# Mutating a nanobody against a SelB winged-helix domain

The target was the elongation factor SelB fourth winged-helix domain-containing protein from an Acidobacteriota bacterium.

Target sequence: MPAAAADRMLKLLQRQKVLVRVDVLLFHDEALKRLKAEVAALKTSAGAGARIDVATFKERFGVTRKFAIPLLEYLDRERVTRRMGESRVVL

Starting nanobody, numbered sequentially along the chain: DVQLVESGGGLVQAGGSLRVSCAASGRTSSIKSMGWFRQAPGKEREFVAAIMLLFGNTYYADSVKGRFTISRDSAKNTVYLQMNSLKPEDTAVYYCAATVRKSASRIGRLGFYDYWGQGTQVTVSS

A model of the two together, with the target as the first chain:
């Protein structure tokens, strides 16, 4: 997609206030809300000590590492997870 | 529980287009992915397309890539399969399927899906 067309599309979607910037990426607000809920629910469904690492995140949500890392860092900032070495604990 | 109802099947000429729909009802908030499978007479049911509902990631069988598009209307818990450039070999009963599990690697497997519709017939004539 040409850079000018992509820029116009991004501005339009942001004006609708349905997109949220995570690092250099844009995500639907509702998708991020649901992501937080689904990761938080791992604690109730998987039991004590629920964890999620990059590989598991990619497999569960069907995203590449390029998207998984910023989303996991977002979850850390939102206090849904906390980084513990190579994995994250669900708070 | 979850019920799936397909619609939009019919007779279409080769080279034509058709859109089939699948409406989900019941406890639809538990559904994580939805997909389409098809079964031609005398053949095994085969994967066609799927969508993971959270981010809208789509997956396609090689035989339909570039011709078929899966999409969804999250407000209505409905998924669509737009079928373009149809061929006689696309003739089959098309089944909607849904799962409460999350896995990118299993998205094309029959056993991954917990709920199934009754199917809609698509017939492509020459």

All structures and binding effects described here were computed, and none was measured.

## Design 1: K32I and A104K

Together, K32I and A104K were predicted to be very harmful. In the starting nanobody, the first incumbent, Lys32 of CDR1 formed a salt bridge with target Glu38, and Ala104 of CDR3 hydrogen-bonded to target Glu59, backbone to backbone. The variant could not be placed reliably, so its contacts were unknown. Isoleucine cannot form a salt bridge, which may have contributed.

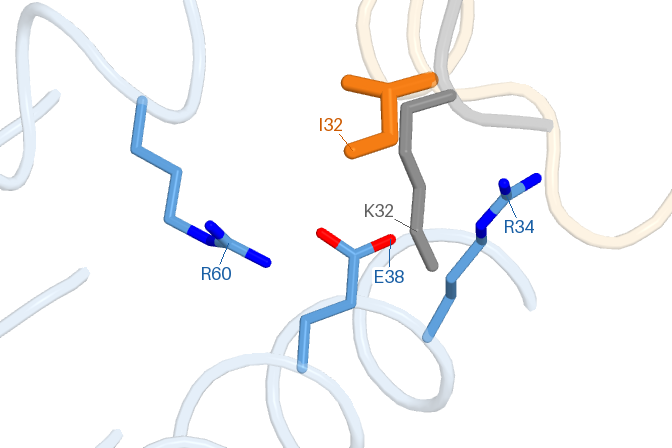
K32I near target Arg34, Glu38 and Arg60, with the old side chain gray, the new one orange and target residues blue. In every panel, a dashed line is a polar contact in that particular model; the description keeps to bonds found in a majority of the models.

## Design 2: F55Y and K102Y

F55Y with K102Y came out as severely harmful in the prediction. Binder Phe55, in CDR2, had rested against the target's nonpolar Phe27, Ala31, Val63 and Leu71. Binder Lys102, in CDR3, had touched target Arg60 and Phe61 and paired with Glu38. No dependable binding mode emerged, and burial of a hydroxyl at 55 was one possible cause.

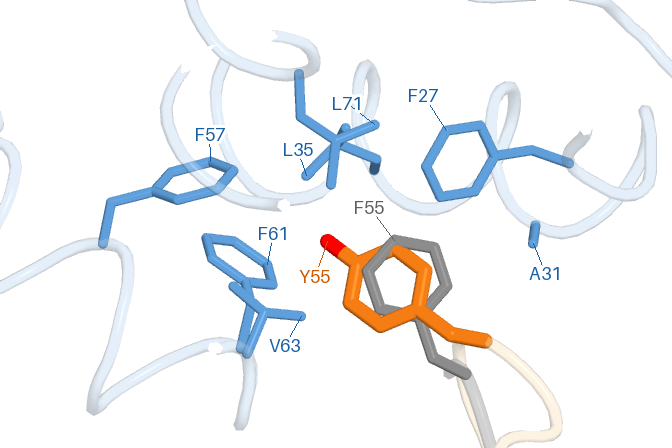
F55Y among target Phe27, Ala31, Val63 and Leu71.

## Design 3: L54E and N57G

The CDR2 mutations L54E and N57G were predicted to be harmful. Binder Leu54 had lain against target Ala31, Arg34, Leu35 and Phe61, while binder Asn57 hydrogen-bonded to the backbone of target Gly62. The new arrangement was uncertain, but glutamate presumably suited the largely oily site poorly, and glycine had no side chain to offer a bond.

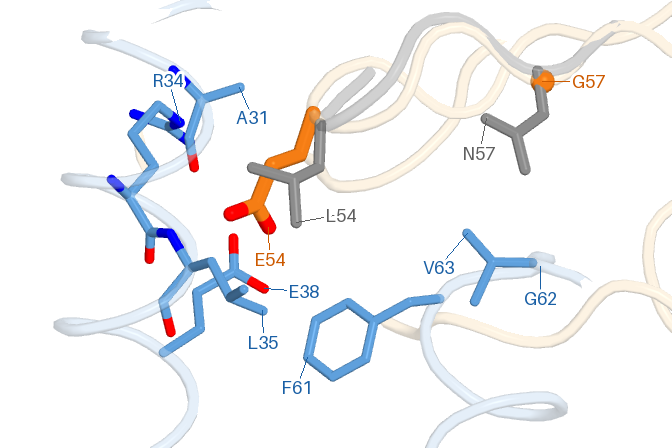
L54E and N57G laid onto the incumbent's pose, near target Arg34, Leu35, Phe61 and Gly62.

## Design 4: F55M and K102N

For F55M plus K102N, the predicted effect was harmful. Methionine traded the binder's rigid ring for a flexible chain, and asparagine removed a charge that had paired with target Glu38. Without a trustworthy model of the complex, neither could be singled out.

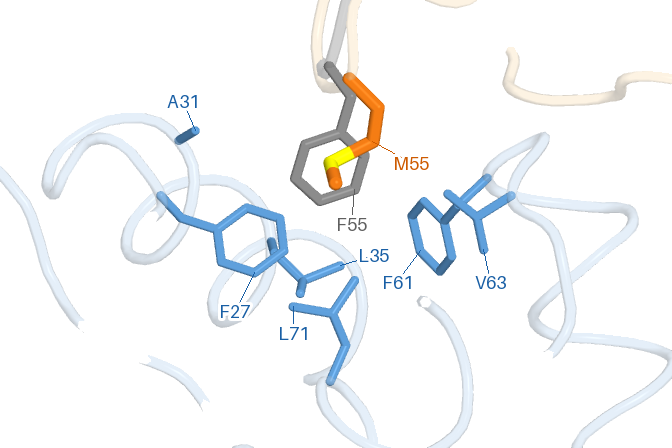
F55M beside target Phe27, Ala31, Val63 and Leu71.

## Design 5: M52I and S105Y

Combining M52I and S105Y was predicted to do great harm. Binder Met52 had leaned on target Phe61 and Gly62, and binder Ser105 had hydrogen-bonded to target Glu59 through both backbone and side chain. The variant found no convincing fit. Tyrosine probably could not put its hydroxyl where serine's had been, though branching at 52 might also have mattered.

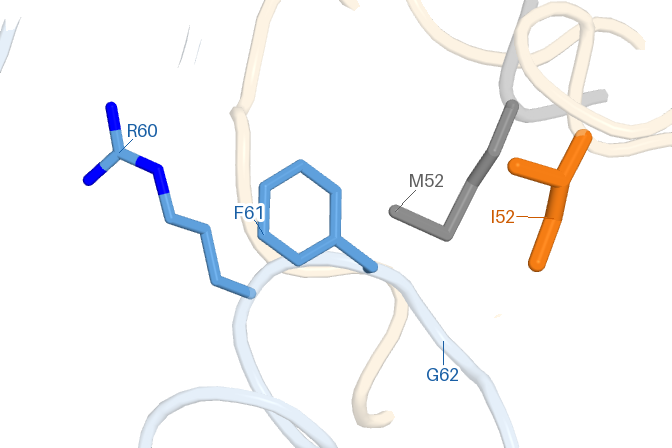
M52I beside target Arg60, Phe61 and Gly62.

## Design 6: F55L and N57P

F55L and N57P were predicted to be harmless, ranking about level with the incumbent, which stayed. Binder Leu55 only grazed target Phe27, Phe61, Val63 and Leu71. Binder Pro57 sat against target Gly62 in place of the old hydrogen bond. In this pairing, then, neither the aromatic ring nor that bond was indispensable.

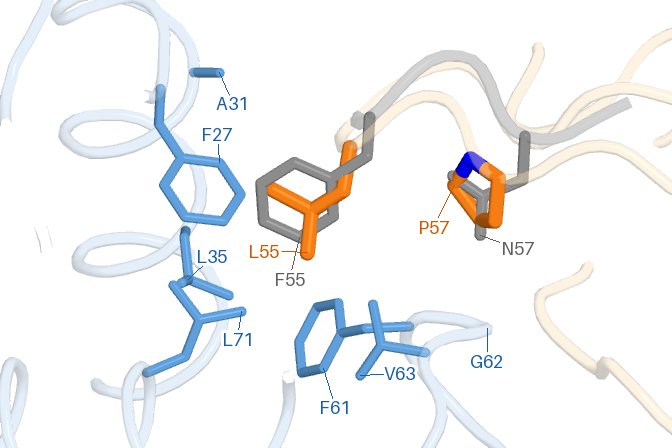
F55L and N57P near target Phe27, Phe61, Gly62, Val63 and Leu71.

## Design 7: F55N and S103G

The computation rated F55N with S103G as highly harmful. Binder Ser103 had hydrogen-bonded to target Glu59 through a hydroxyl that glycine lacks. The complex was too uncertain to interpret, but a polar amide at 55 plausibly matched the target's nonpolar patch badly.

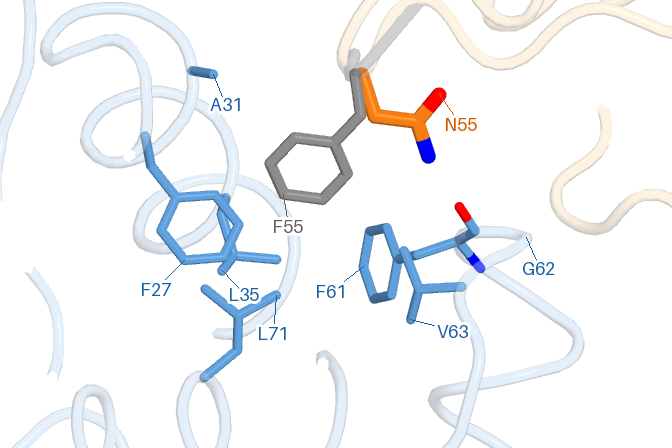
F55N laid onto the incumbent's pose, among target Phe27, Ala31, Val63 and Leu71.

## Design 8: L54V and Y59W

L54V and Y59W were predicted to be helpful, and this design became the incumbent. Binder Val54 kept contact with target Arg34, Leu35 and Phe61, left Ala31 and reached Glu38. Its backbone, like that of neighboring Leu53, now hydrogen-bonded to target Arg34. Binder Trp59 lay against target Gly62, which tyrosine had only brushed.

Elsewhere, binder Lys32 pressed against target Glu38, and binder Phe55 exchanged target Val63 for Phe61. The smaller valine may have let CDR2 settle closer while the larger ring added contact, but their shares could not be separated.

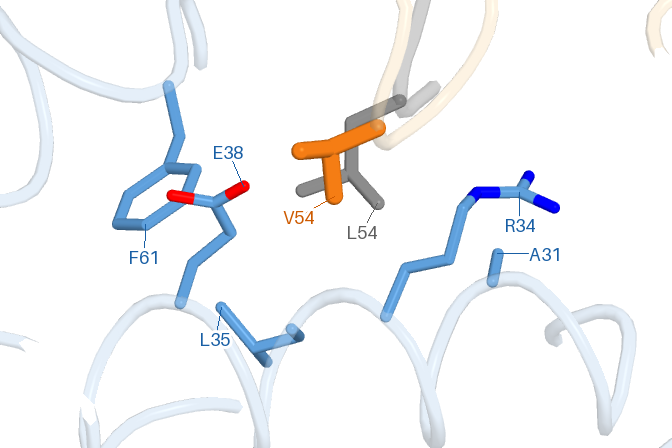
L54V among target Ala31, Arg34, Leu35, Glu38 and Phe61.

## Design 9: V54E and S103T

Applied to the new incumbent, V54E and S103T were predicted to be strongly harmful. No credible placement resulted. Glutamate at 54 would have brought negative charge toward target Glu38 and the nonpolar Leu35 and Phe61. Threonine kept a hydroxyl for target Glu59, but its extra methyl might have crowded the site.

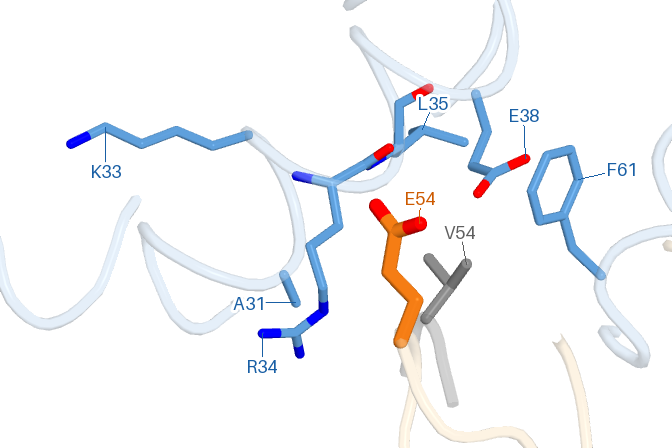
V54E laid onto the incumbent's pose, near target Arg34, Leu35, Glu38 and Phe61.

## Design 10: V54L and N57I

With V54L and N57I, the modelled effect was very harmful. The incumbent's Asn57 hydrogen-bonded to the backbone of target Phe61 and Gly62, which an isoleucine side chain cannot do. The variant's position was unresolved. Leu54 had been tolerated at the start, so suspicion fell on Ile57, although proline had shown that a lost bond need not be costly.

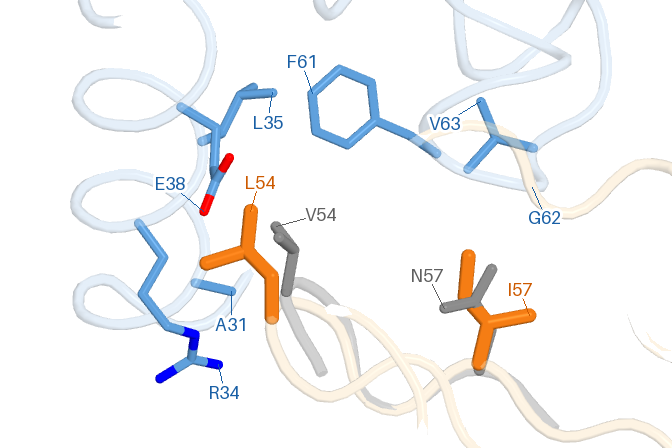
V54L and N57I laid onto the incumbent's pose, near target Arg34, Leu35, Phe61 and Gly62.

## Design 11: F55P and N57R

F55P alongside N57R was expected to be deeply harmful. The incumbent's Phe55 covered target Phe27, Ala31, Leu35, Phe61 and Leu71. The prediction settled on no clear complex. Proline was probably too short to fill that patch, and arginine perhaps too long for the spot beside target Gly62.

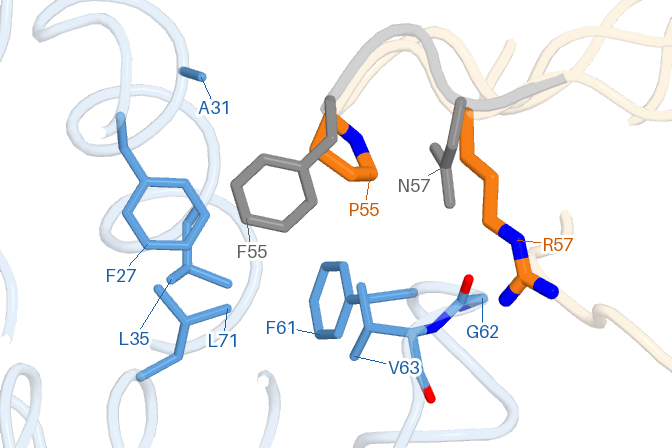
F55P and N57R laid onto the incumbent's pose, near target Phe27, Phe61, Gly62 and Leu71.

## Design 12: V54Y and F55M

Severe harm was predicted for V54Y with F55M. Both binder positions remained largely hydrophobic, yet the variant could not be located on the target with confidence. Shape may have mattered, since tyrosine was far bulkier than the valine that had nestled against target Arg34 and Leu35.

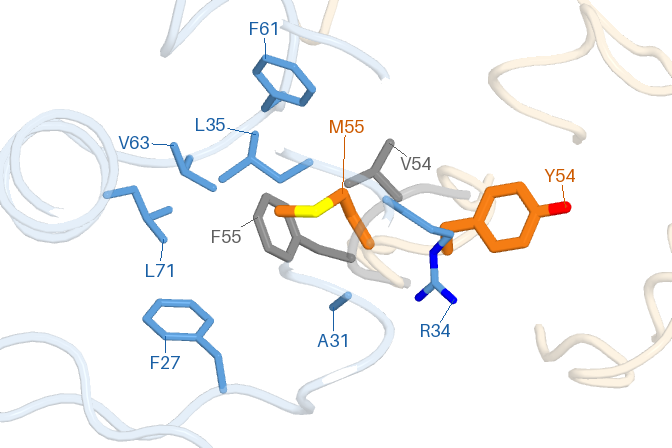
V54Y and F55M laid onto the incumbent's pose, near target Phe27, Arg34, Leu35 and Phe61.

## Design 13: N57M and S103A

N57M and S103A were computed to be very harmful. They removed the binder side chains that bonded to the target's Phe61 and Gly62 backbone and to its Glu59. No reliable structure showed what followed, but weakening both loops at once may have been too much.

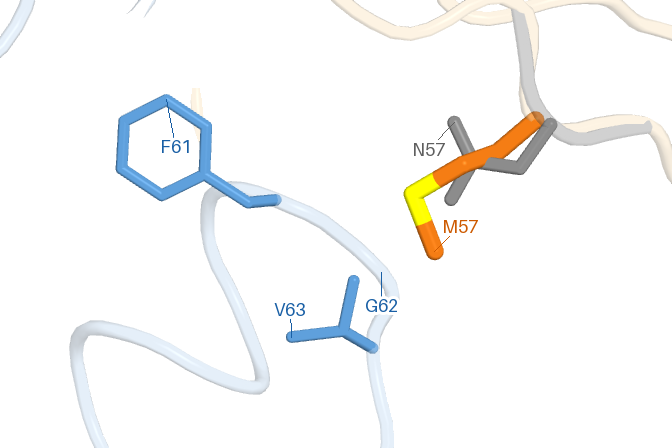
N57M laid onto the incumbent's pose, beside target Phe61, Gly62 and Val63.

## Design 14: K32L and S103G

The pair K32L and S103G was predicted to be harmful. Binder Leu32 touched target Arg60, and the salt bridge from this position to Glu38 was gone. Binder Gly103 still bonded to target Glu59, now backbone to backbone.

The backbone bonds to target Arg34 shifted from binder Leu53 and Val54 to Ile31, and Val54 left target Glu38. New contacts from binder Phe55 to target Val63 and binder Ala104 to target Glu59 apparently did not compensate.

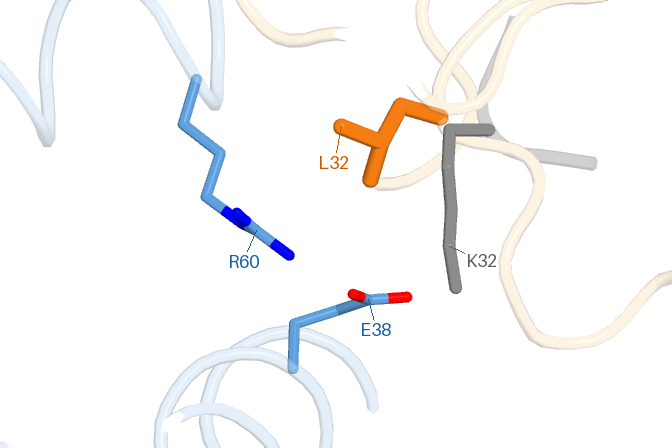
K32L beside target Glu38 and Arg60.

## Design 15: N57T and S105G

Prediction marked N57T plus S105G as strongly harmful. The binding mode was left in doubt. Threonine may not have reached the target backbone as binder Asn57 had, and glycine at 105 removed a hydroxyl that bonded to target Glu59.

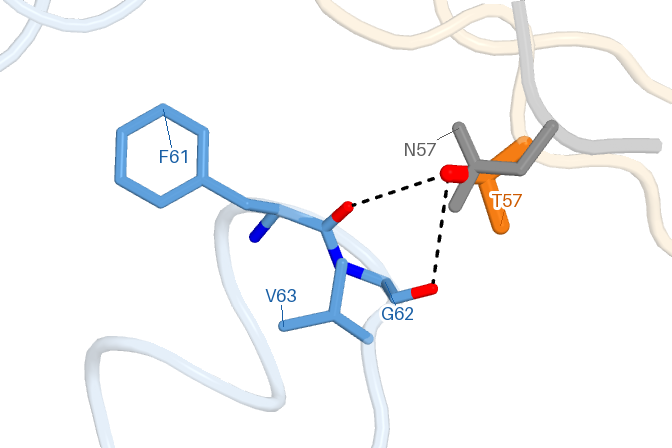
N57T beside target Phe61, Gly62 and Val63.

## Design 16: K32R and K102P

K32R and K102P were predicted to be very helpful, and this design took over as incumbent. Binder Arg32 preserved the close contact and salt bridge with target Glu38. Binder Lys102 had also paired with Glu38, but its positive charge lay near target Arg60. Pro102 gave up that salt bridge and still touched Arg60. Binder Phe55 regained target Val63, while binder Val54 lost target Glu38.

Relief of repulsion may have helped, but removing the charge had not sufficed in the designs with tyrosine or asparagine at 102. Proline's stiffening of CDR3, or arginine's broader charged group, could also have contributed; neither mutation was tested alone.

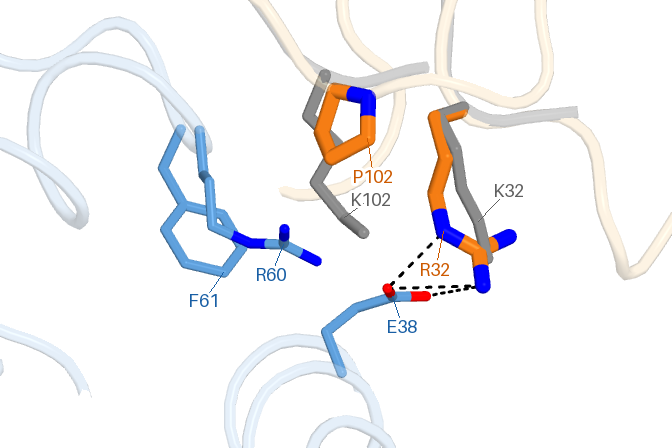
K32R and K102P near target Glu38, Arg60 and Phe61.

## Design 17: P102W and S105H

P102W with S105H was predicted to be extremely harmful. Both put large rings where the binder had compact residues, against target Arg60 and Glu59 respectively. No well-supported complex appeared, perhaps because CDR3 was crowded or had lost proline's restraint.

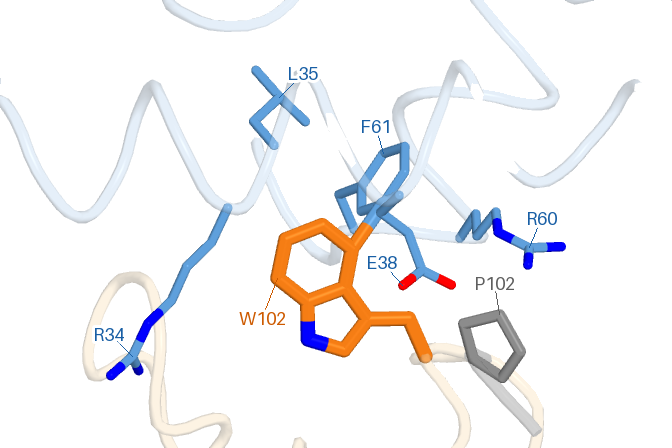
P102W near target Glu38, Arg60 and Phe61.

## What the predictions favored

Design 16 was the best overall, carrying K32R, L54V, Y59W and K102P. It ranked far above the start, with a moderately confident predicted interface.

Final sequence: DVQLVESGGGLVQAGGSLRVSCAASGRTSSIRSMGWFRQAPGKEREFVAAIMLVFGNTWYADSVKGRFTISRDSAKNTVYLQMNSLKPEDTAVYYCAATVRPSASRIGRLGFYDYWGQGTQVTVSS

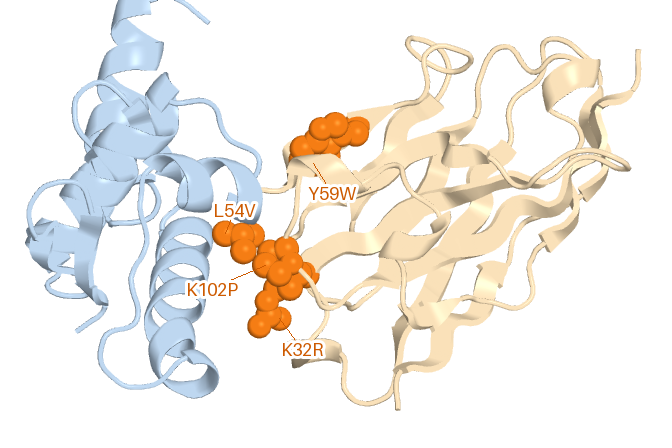
The final complex, with the target pale blue, the binder pale orange and side chains that differ from the start as orange spheres.

In CDR2, the predictions favored nonpolar side chains of suitable size: phenylalanine at 55 over target Phe27, Ala31, Leu35, Phe61, Val63 and Leu71, and valine at 54, where the loop's backbone bonded to target Arg34. Binder Met52, Asn57 and Trp59 met the target's Phe61–Gly62 stretch. Leu55 with Pro57 was a tolerated alternative in the starting design.

On the polar side, they favored a positive residue at 32 for target Glu38, a compact proline at 102 beside target Arg60, and the small Ser103, Ala104 and Ser105 bonding to target Glu59. Binder Arg72 remained near target Arg34, a possible repulsion that went untested.

Designs fared poorly with aliphatic residues at 32, glutamate or tyrosine at 54, polar groups, methionine or proline at 55, most replacements at 57, aromatic rings at 102, or either CDR3 serine replaced. Because mutations always came in pairs, these were patterns to avoid rather than verdicts on single residues.